Biochemist: How does a nanobody grip a surface that mixes acidic side chains, which prefer to stay in water, with small nonpolar patches and exposed backbone? That is the problem posed by this site on the Rieske iron-sulfur subunit of the cytochrome bc1 complex from Nocardioidaceae.

The target is: MPAKATRRTVLRGALLTGAVMPVLAACGAEDDTSSPSGESTAGGEVIASTDDVPEGGGLIVEDSEVVITQPKAGTFLGFTSICTHQGCQVAEVADGSINCNCHGSKFSIQDGSVVSGPATAPLAEAPLVVSDKEIILA

The starting nanobody is: QVQLQESGGGLVQAGGSLRLSCAASGSDLSNDAMGWYRQAPGKQREFVAISWLERTNYAGSVKGRFTISRDNAKNTVYLQMNSLEPEDTAVYYCNVYERFEYYWGQGTQVTVSA

This is the structural model for those sequences.
């Protein structure tokens, strides 16, 4: 099976079809009544809108312990926001890096790799799914 | 490339329990998300559970009955399935999220008889 399309499709399909409802069912009324269709969020939670993630930058979602980056327009990547040095929450995304202010570690917005220490391990990759304008942590 | 091998499937009566295992070979996956999906006959593959770092999440239909766990020293993820119902009958697939891609195992059949 062509794994690439299937894997992405399964994740998007699972989240998209978790609602199991026709989109056309008067989404306003149906959105709440697709509940038990809170099922649409059973495989993840919406943690941000794509509109909130600066291009060439990122957004720290503290409650989910995730930083979301947009290294190129329309490309959204996720990483743990917990610095690999000693577990501080990263503080900002600036100038192409995710910055931890406790001891000055910086990580690439492109792949989470260490730009400068004292951290030596990259940030773990968060399992994001982007659907429409929603960014979902699986 | 990572290789995934599921085991522990089988036939069980409703109300029974099974424990699935998925061993990953290749690289250390301690920081990568690992999870379980399932596909019943005639249906699309659906999410069951995921484990990433300290986070776990479950499909609503299995919450409270299924528990995901992992042993990072063995690169292995488990799915404890309790209070099984016939509607849980499916092929269960392990996956790992690595380098922004999902990789899948071959699946293990779980059949729950009334």
């Amino acid at each position: 099976m062509p794994a690439k399309a299937t894997r992405r499709t399964v994740l998007r399909g699972a989240l998209l079809t978790g609602a199991v409802m026709p989109v056309l069912a008067a989404c306003g009324a149906e959105d709440d009544t697709s509940s038990p269709s809170g099922e649409s969020t059973a495989g993840g939670e919406v943690i941000a809108s794509t509109d909130d993630v600066p291009e060439g930058g990122g957004l720290i979602v503290e409650d989910s312990e995730v930083v979301i980056t947009q290294p190129k327009a329309g490309t959204f990547l996720g990483f743990t926001s917990i610095c690999t040095h000693q577990g501080c929450q990263v503080a900002e995304v600036a100038d192409g890096s995710i910055n931890c202010n406790c001891h000055g570690s910086k990580f690439s917005i492109q792949d989470g790799s260490v730009v400068s220490g004292p951290a030596t391990a990259p940030l773990a990759e968060a399992p994001l799914v982007v659907s429409d304008k929603e960014i979902i942590l699986a | 490339q990572v290789q995934l091998q599921e085991s522990g499937g089988g036939l069980v009566q409703a109300g029974g329990s099974l424990r699935l295992s998925c061993a990953a070979s290749g690289s250390d996956l301690s920081n990568d998300a690992m999870g379980w999906y399932r596909q019943a006959p005639g249906k699309q593959r659906e999410f069951v559970a995921i484990s990433w770092l300290e986070r776990t999440n479950y499909a609503g239909s299995v919450k409270g009955r299924f528990t995901i766990s992992r042993d990072n020293a063995k690169n292995t993820v488990y799915l404890q399935m309790n209070s099984l119902e016939p509607e849980d009958t499916a092929v269960y697939y392990c996956n790992v999220y690595e380098r922004f891609e999902y990789y899948w195992g071959q699946g293990t059949q779980v059949t729950v008889s009334a």

Structural biologist: All the structures and binding effects here come from computation, not measurement. Numbering runs sequentially along each chain, without an antibody scheme. At the start, the binder's W52 in CDR2 lies against the target's A124 to P127 loop and nearby V66, T80 and L137. From CDR3, Y97 meets the same loop, while R99 and F100 hydrogen-bond through their backbones to the target's E125.

Biochemist: Take E101->T in CDR3. The glutamate forms a salt bridge with the target's R8.

Structural biologist: The mutation is predicted to be tolerated, with no gain, so we keep the starting design. The pose shifts and threonine finds no steady partner. The salt bridge apparently contributes little.

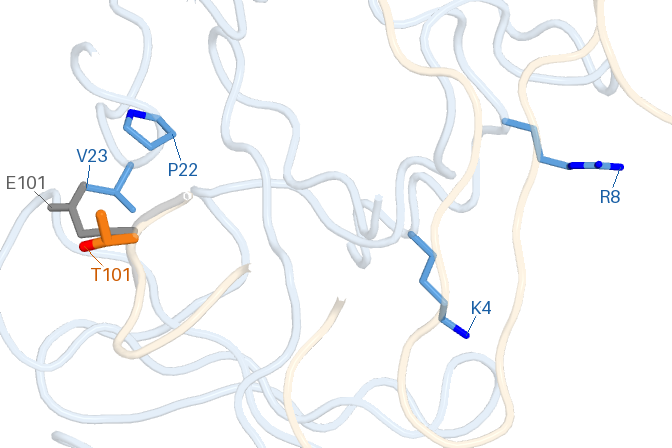
E101->T near the target's K4, R8, P22 and V23, with the old side chain gray, the new one orange and target residues blue. Here and below, any dashes link polar atoms that lie close in one sampled model; a bond that most other predictions lack is treated as absent in the text.

Biochemist: What about Y103->N, at a CDR3 position with no lasting target contact?

Structural biologist: That ranks higher and becomes the best design so far. Asparagine makes no lasting contact either, though the pose shifts. The contacts don't explain the gain.

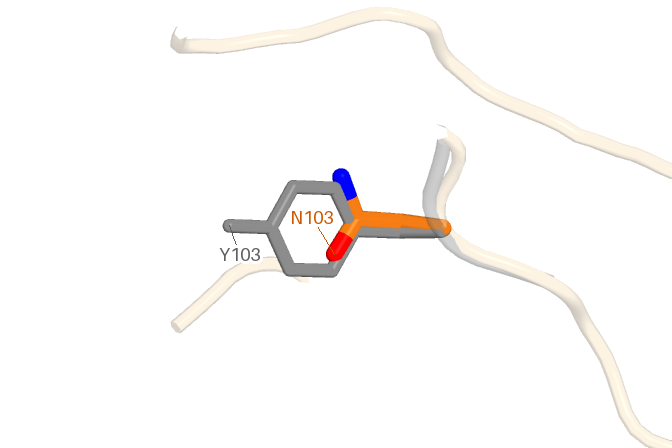
Y103->N, with the old binder overlaid on the new pose and no target residue near enough to show.

Biochemist: Keeping N103, consider E54->A in CDR2 with R99->K. E54 has no steady partner, and R99 has its backbone bond to the target's E125.

Structural biologist: The ranking hardly moves, and neither is kept. A54 stays free and K99 retains the bond, as expected when the main chain supplies it. The pose shifts, and the binder's F47 leaves the target's A42.

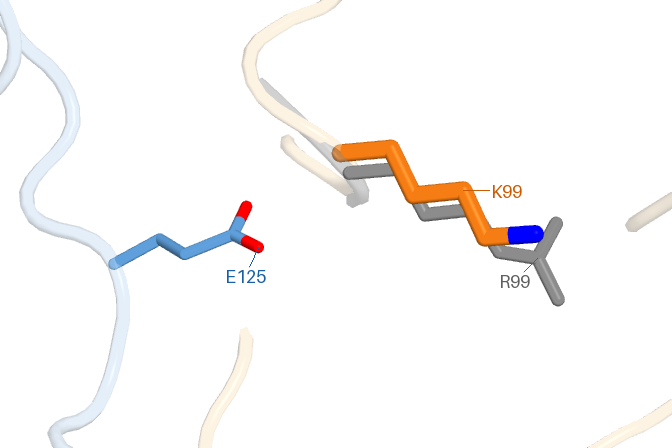
R99->K beside the target's E125.

Biochemist: And L53->I in CDR2? The leucine rests against the target's A124.

Structural biologist: The design is predicted to bind more weakly. In a shifted pose, isoleucine only grazes the target's T80 and A124. The two side chains are isomers, so shape probably matters: branching next to the backbone may fit less well.

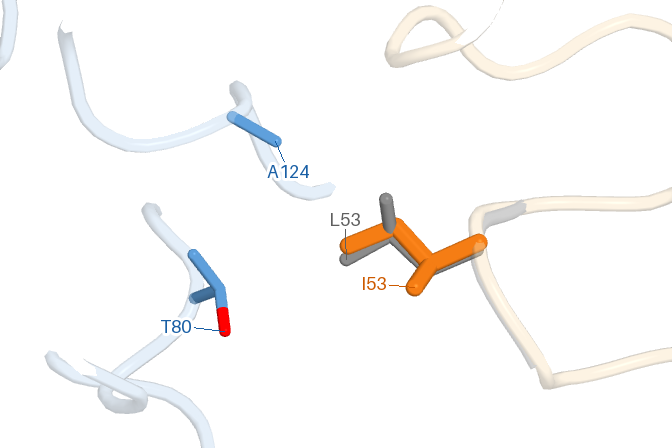
L53->I with the target's T80 and A124.

Biochemist: Suppose W52->Y comes with L53->K. Both old residues touch the target's A124, and W52 also covers V66, T80 and E125 to P127, with a hydrogen bond to the E125 backbone.

Structural biologist: That ranks far lower. The binder takes a different pose, with Y52 against the target's P127 and A138 and K53 without a steady partner. Losing the broad indole and its hydrogen bond is a plausible cause, but the lysine could be responsible too.

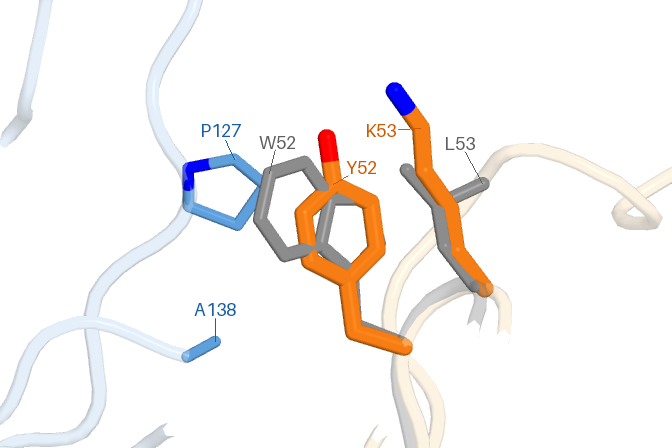
W52->Y and L53->K with the target's P127 and A138.

Biochemist: How about W52->R with T56->Y? The tryptophan has those same contacts, while T56 in CDR2 has no stable ones.

Structural biologist: The calculation strongly disfavors the pair and cannot place the binder reliably. A flexible, charged arginine is probably a poor substitute for a flat ring over valine, alanine and proline, although the two mutations can't be separated.

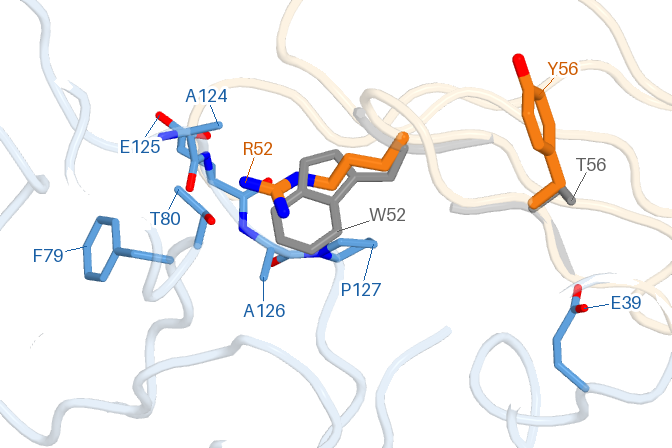
W52->R and T56->Y overlaid on the earlier pose, with target residues including E39, T80 and A124 to P127.

Biochemist: In CDR3, take Y97->I and Y102->I. Y97 lies against the target's A126 and P127, and Y102 brushes P127, L128, V129 and A138.

Structural biologist: Predicted binding is much weaker, and no trustworthy pose emerges. Aromatic rings often stack well on proline, so removing both from around P127 may be the trouble. I can't say which loss matters more.

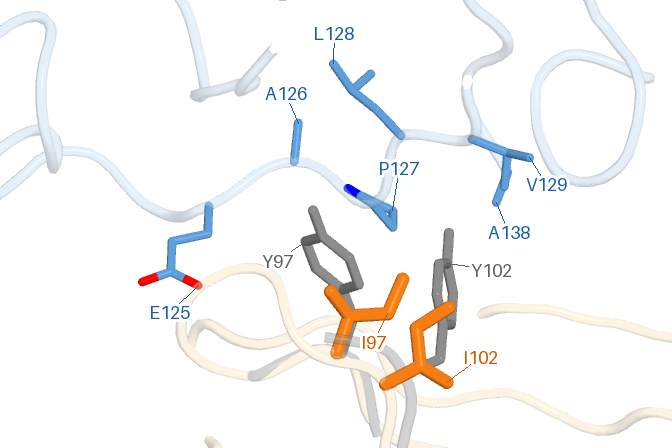
Y97->I and Y102->I overlaid on the earlier pose, with the target's E125 to V129 and A138.

Biochemist: What does L53->T do to the leucine's contact with the target's A124?

Structural biologist: It is predicted to be very damaging. Threonine scarcely reaches A124, the pose shifts, and the binder's F47, W52 and R55 lose the target's A42, A124 and L137, respectively. Threonine branches early like isoleucine but is smaller and more polar, which suggests that this spot needs leucine's nonpolar reach.

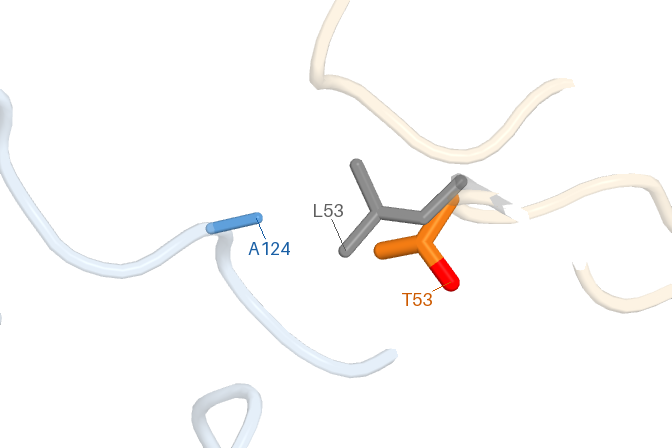
L53->T beside the target's A124.

Biochemist: Now Y102->E alone, where the tyrosine lightly touches the target's P127 to V129 and A138.

Structural biologist: This ranks far below the best design so far, with no dependable pose. A carboxylate is presumably unwelcome beside nonpolar residues on an already acidic target. Even a light contact can restrict what a position accepts.

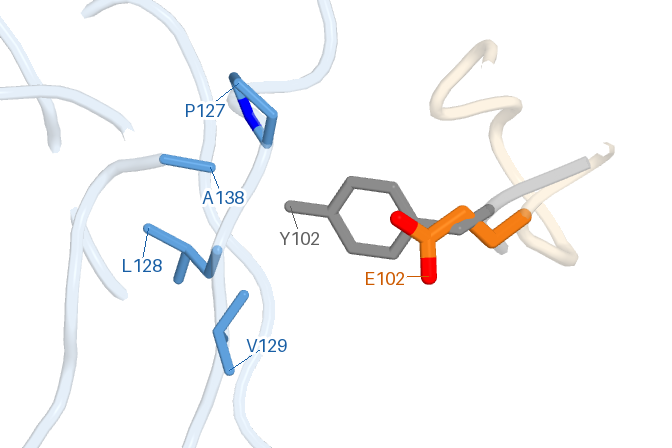
Y102->E overlaid on the earlier pose, with the target's P127, L128, V129 and A138.

Biochemist: Consider Y97->W with F100->K. Y97 meets the target's A126 and P127. F100 sits against its L77, F79, D111 and E125, and has the backbone bond to E125.

Structural biologist: The pair is heavily disfavored by the calculation, and the binder's placement is uncertain. Lysine might seem suited to the two acids, but it gives up a ring against L77 and F79. Tryptophan may also be too bulky, so either could be at fault.

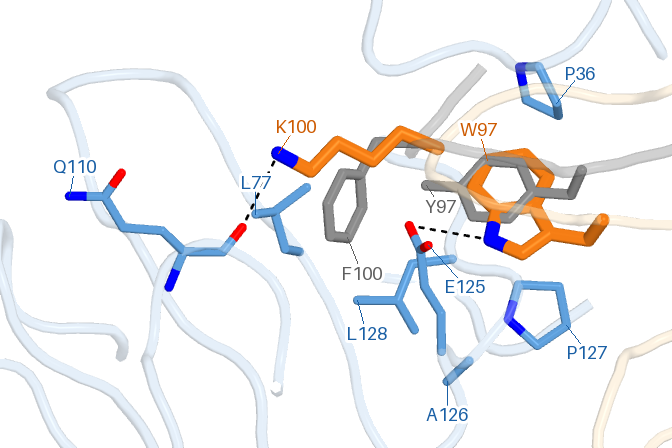
F100->K and Y97->W with target residues including L77, Q110 and E125 to L128.

Biochemist: And T56->N, where the threonine has no steady hold on the target?

Structural biologist: It ranks about the same and isn't kept. The pose shifts, but asparagine also stays unengaged, so one small polar residue seems as good as the other.

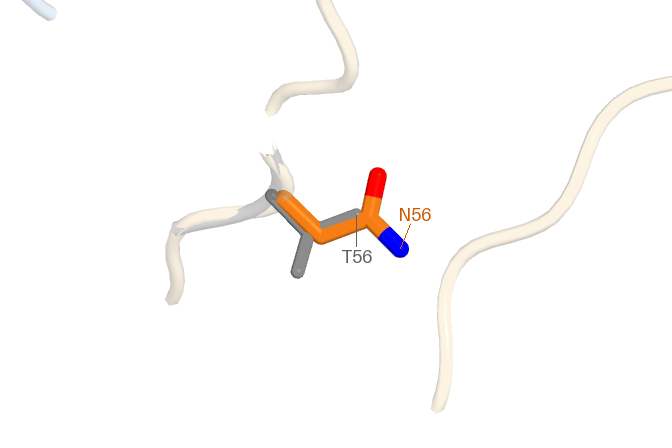
T56->N, with no target residue near enough to show.

Biochemist: What about R55->K in CDR2 with F100->D? R55 leans on the target's L137, and F100 occupies the patch of L77, F79, D111 and E125.

Structural biologist: The design is predicted to bind far more weakly, with no convincing pose. I suspect the aspartate, which removes the ring and would bring negative charge near two acids, but this pair doesn't isolate it.

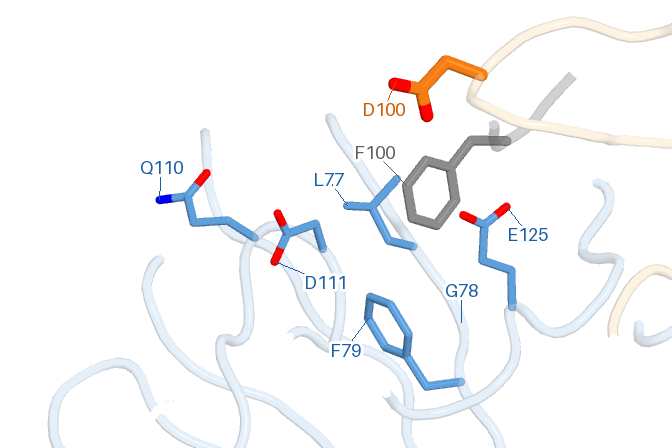
F100->D overlaid on the earlier pose, with target residues including L77, F79, D111 and E125.

Biochemist: Take Y97->F, which removes the hydroxyl from the ring beside the target's A126 and P127.

Structural biologist: The calculation has no real preference, so tyrosine stays. In a shifted pose, phenylalanine lies along the target's E125, A126 and P127. The hydroxyl appears dispensable as long as the ring remains.

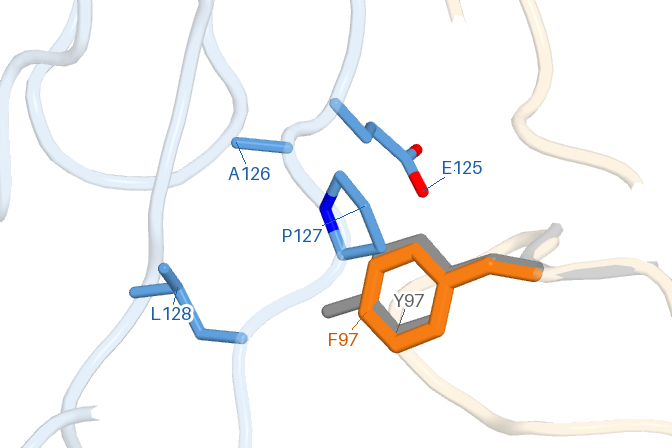
Y97->F with the target's E125 to L128.

Biochemist: In CDR2, N57 only skims the target's G43. How does N57->L fare?

Structural biologist: It is predicted to bind more tightly, and joins N103 in the best design so far. Leucine settles against the target's E45 and L137, probably burying nonpolar surface that asparagine could not. The pose shifts, and the binder's framework R45 gains a salt bridge to the target's E39 and a backbone hydrogen bond with S40. The binder's D32 also leaves the like charge of the target's E125, while F47 loses the target's A42 and R55 loses L137. The benefit may therefore extend beyond the leucine itself.

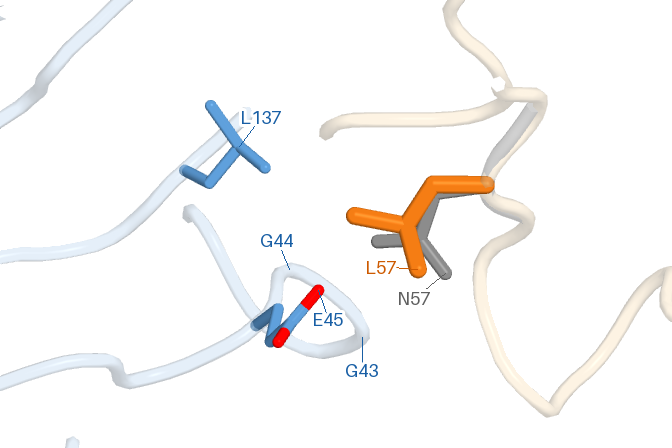
N57->L with the target's G43, G44, E45 and L137.

Biochemist: On that background, what about R99->S, at the backbone bond to the target's E125?

Structural biologist: It is predicted to be neutral, and arginine stays. Serine keeps the bond, as lysine did, so a positive side chain seems unnecessary. Elsewhere, the binder's R45 loses its salt bridge and Y102 loses contact with the target's P127, without evident cost.

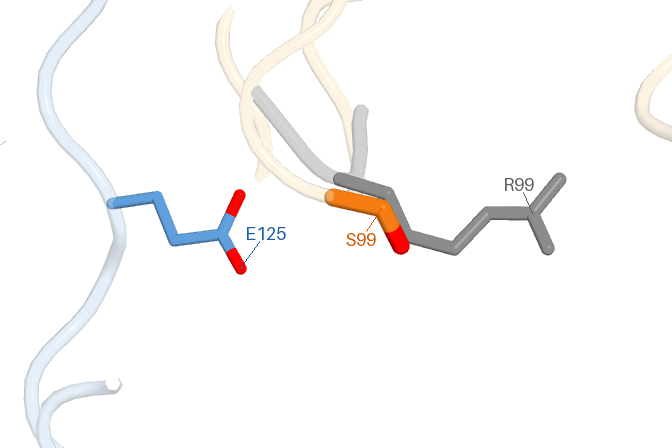
R99->S beside the target's E125.

Biochemist: Consider I50->V with R55->K, both in CDR2. I50 touches the target's P127 and A138. R55 now forms a salt bridge with the target's E45, and lies against S64, hydrogen-bonding to its backbone.

Structural biologist: Together they are predicted to be advantageous, and both enter the best design so far. Valine keeps only the A138 contact. Lysine gives up the salt bridge, keeps the S64 contacts and adds L137, while the binder's Y102 comes away from P127. The smaller side chains may fit more comfortably, but neither can claim the credit alone. Lysine's presence here does strengthen the suspicion against F100->D.

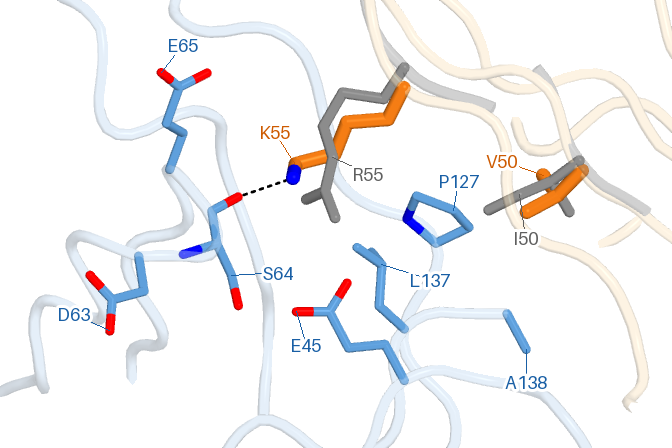
R55->K and I50->V with target residues including E45, S64, P127, L137 and A138.

Biochemist: The binder's Y102 now rests on the target's V129 and hydrogen-bonds to the backbone of A138. What follows from Y102->L?

Structural biologist: The design ranks about level, so tyrosine is retained. Leucine just brushes V129 and lacks the hydrogen bond. The binder's R45 also loses its salt bridge, and L53 its contact with the target's T80. Compared with glutamate, this suggests that nonpolar character matters more than the ring, though the backgrounds differ.

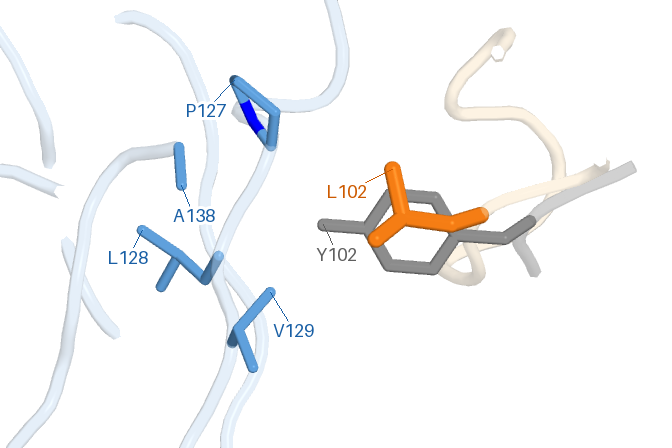
Y102->L with the target's P127, L128, V129 and A138.

Biochemist: And N31->Y in CDR1, where the asparagine makes a glancing contact with the target's A124?

Structural biologist: Predicted binding is essentially unchanged, and the mutation isn't kept. The pose shifts, yet tyrosine makes the same faint contact, so its extra bulk seems to go unused.

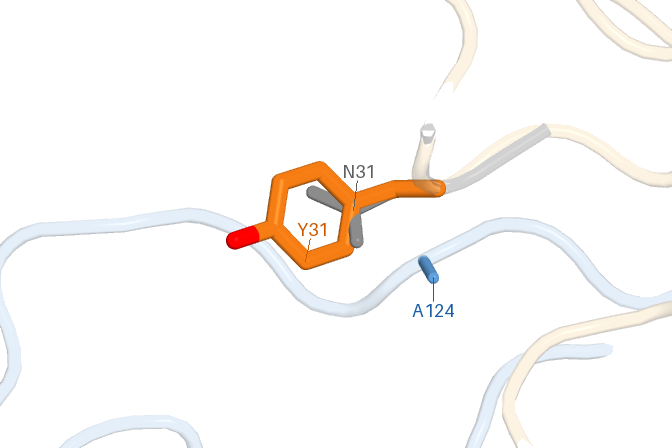
N31->Y beside the target's A124.

Biochemist: Which design comes out best overall?

Structural biologist: The one carrying I50->V, R55->K, N57->L and Y103->N. It ranks far higher than the start, and its interface is predicted with confidence.

Its sequence is: QVQLQESGGGLVQAGGSLRLSCAASGSDLSNDAMGWYRQAPGKQREFVAVSWLEKTLYAGSVKGRFTISRDNAKNTVYLQMNSLEPEDTAVYYCNVYERFEYNWGQGTQVTVSA

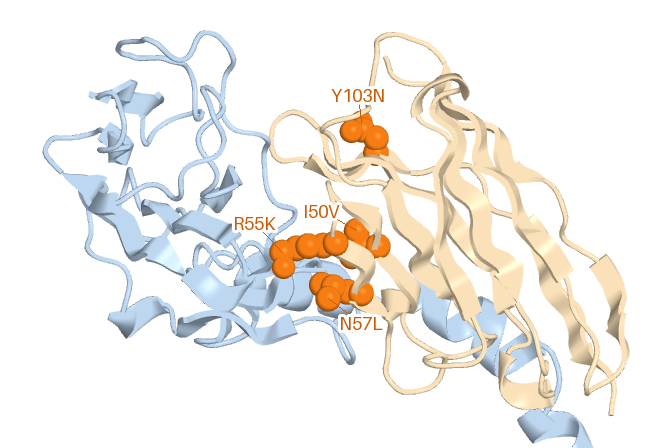
The final complex, with the target pale blue, the binder pale orange and side chains that differ from the start as orange spheres.

Biochemist: So what does this target want from a binder?

Structural biologist: The predictions favor aromatic and nonpolar cover around the target's A124 to P127 loop, with hydrogen bonds to exposed backbone. On the binder, that means tryptophan at 52 and phenylalanine at 100, though neither is ever changed alone, tyrosine or phenylalanine at 97, and leucine at 53. A leucine at 57 suits the target's L137, and valine at 50 with lysine at 55 is favored as a pair. Position 102 takes tyrosine or leucine, and asparagine is preferred to tyrosine at 103 for no visible reason. The framework's R45 and F47 add backbone bonds to the target's G38 to S40 stretch, while the side chains at 31, 56, 99 and 101 appear to matter little.

The predictions argue against isoleucine or threonine at 53, an acid at 102, and probably charged replacements for the rings at 52 and 100. Despite the target's many acids, they favor nonpolar fit and backbone hydrogen bonds over preserving any one salt bridge.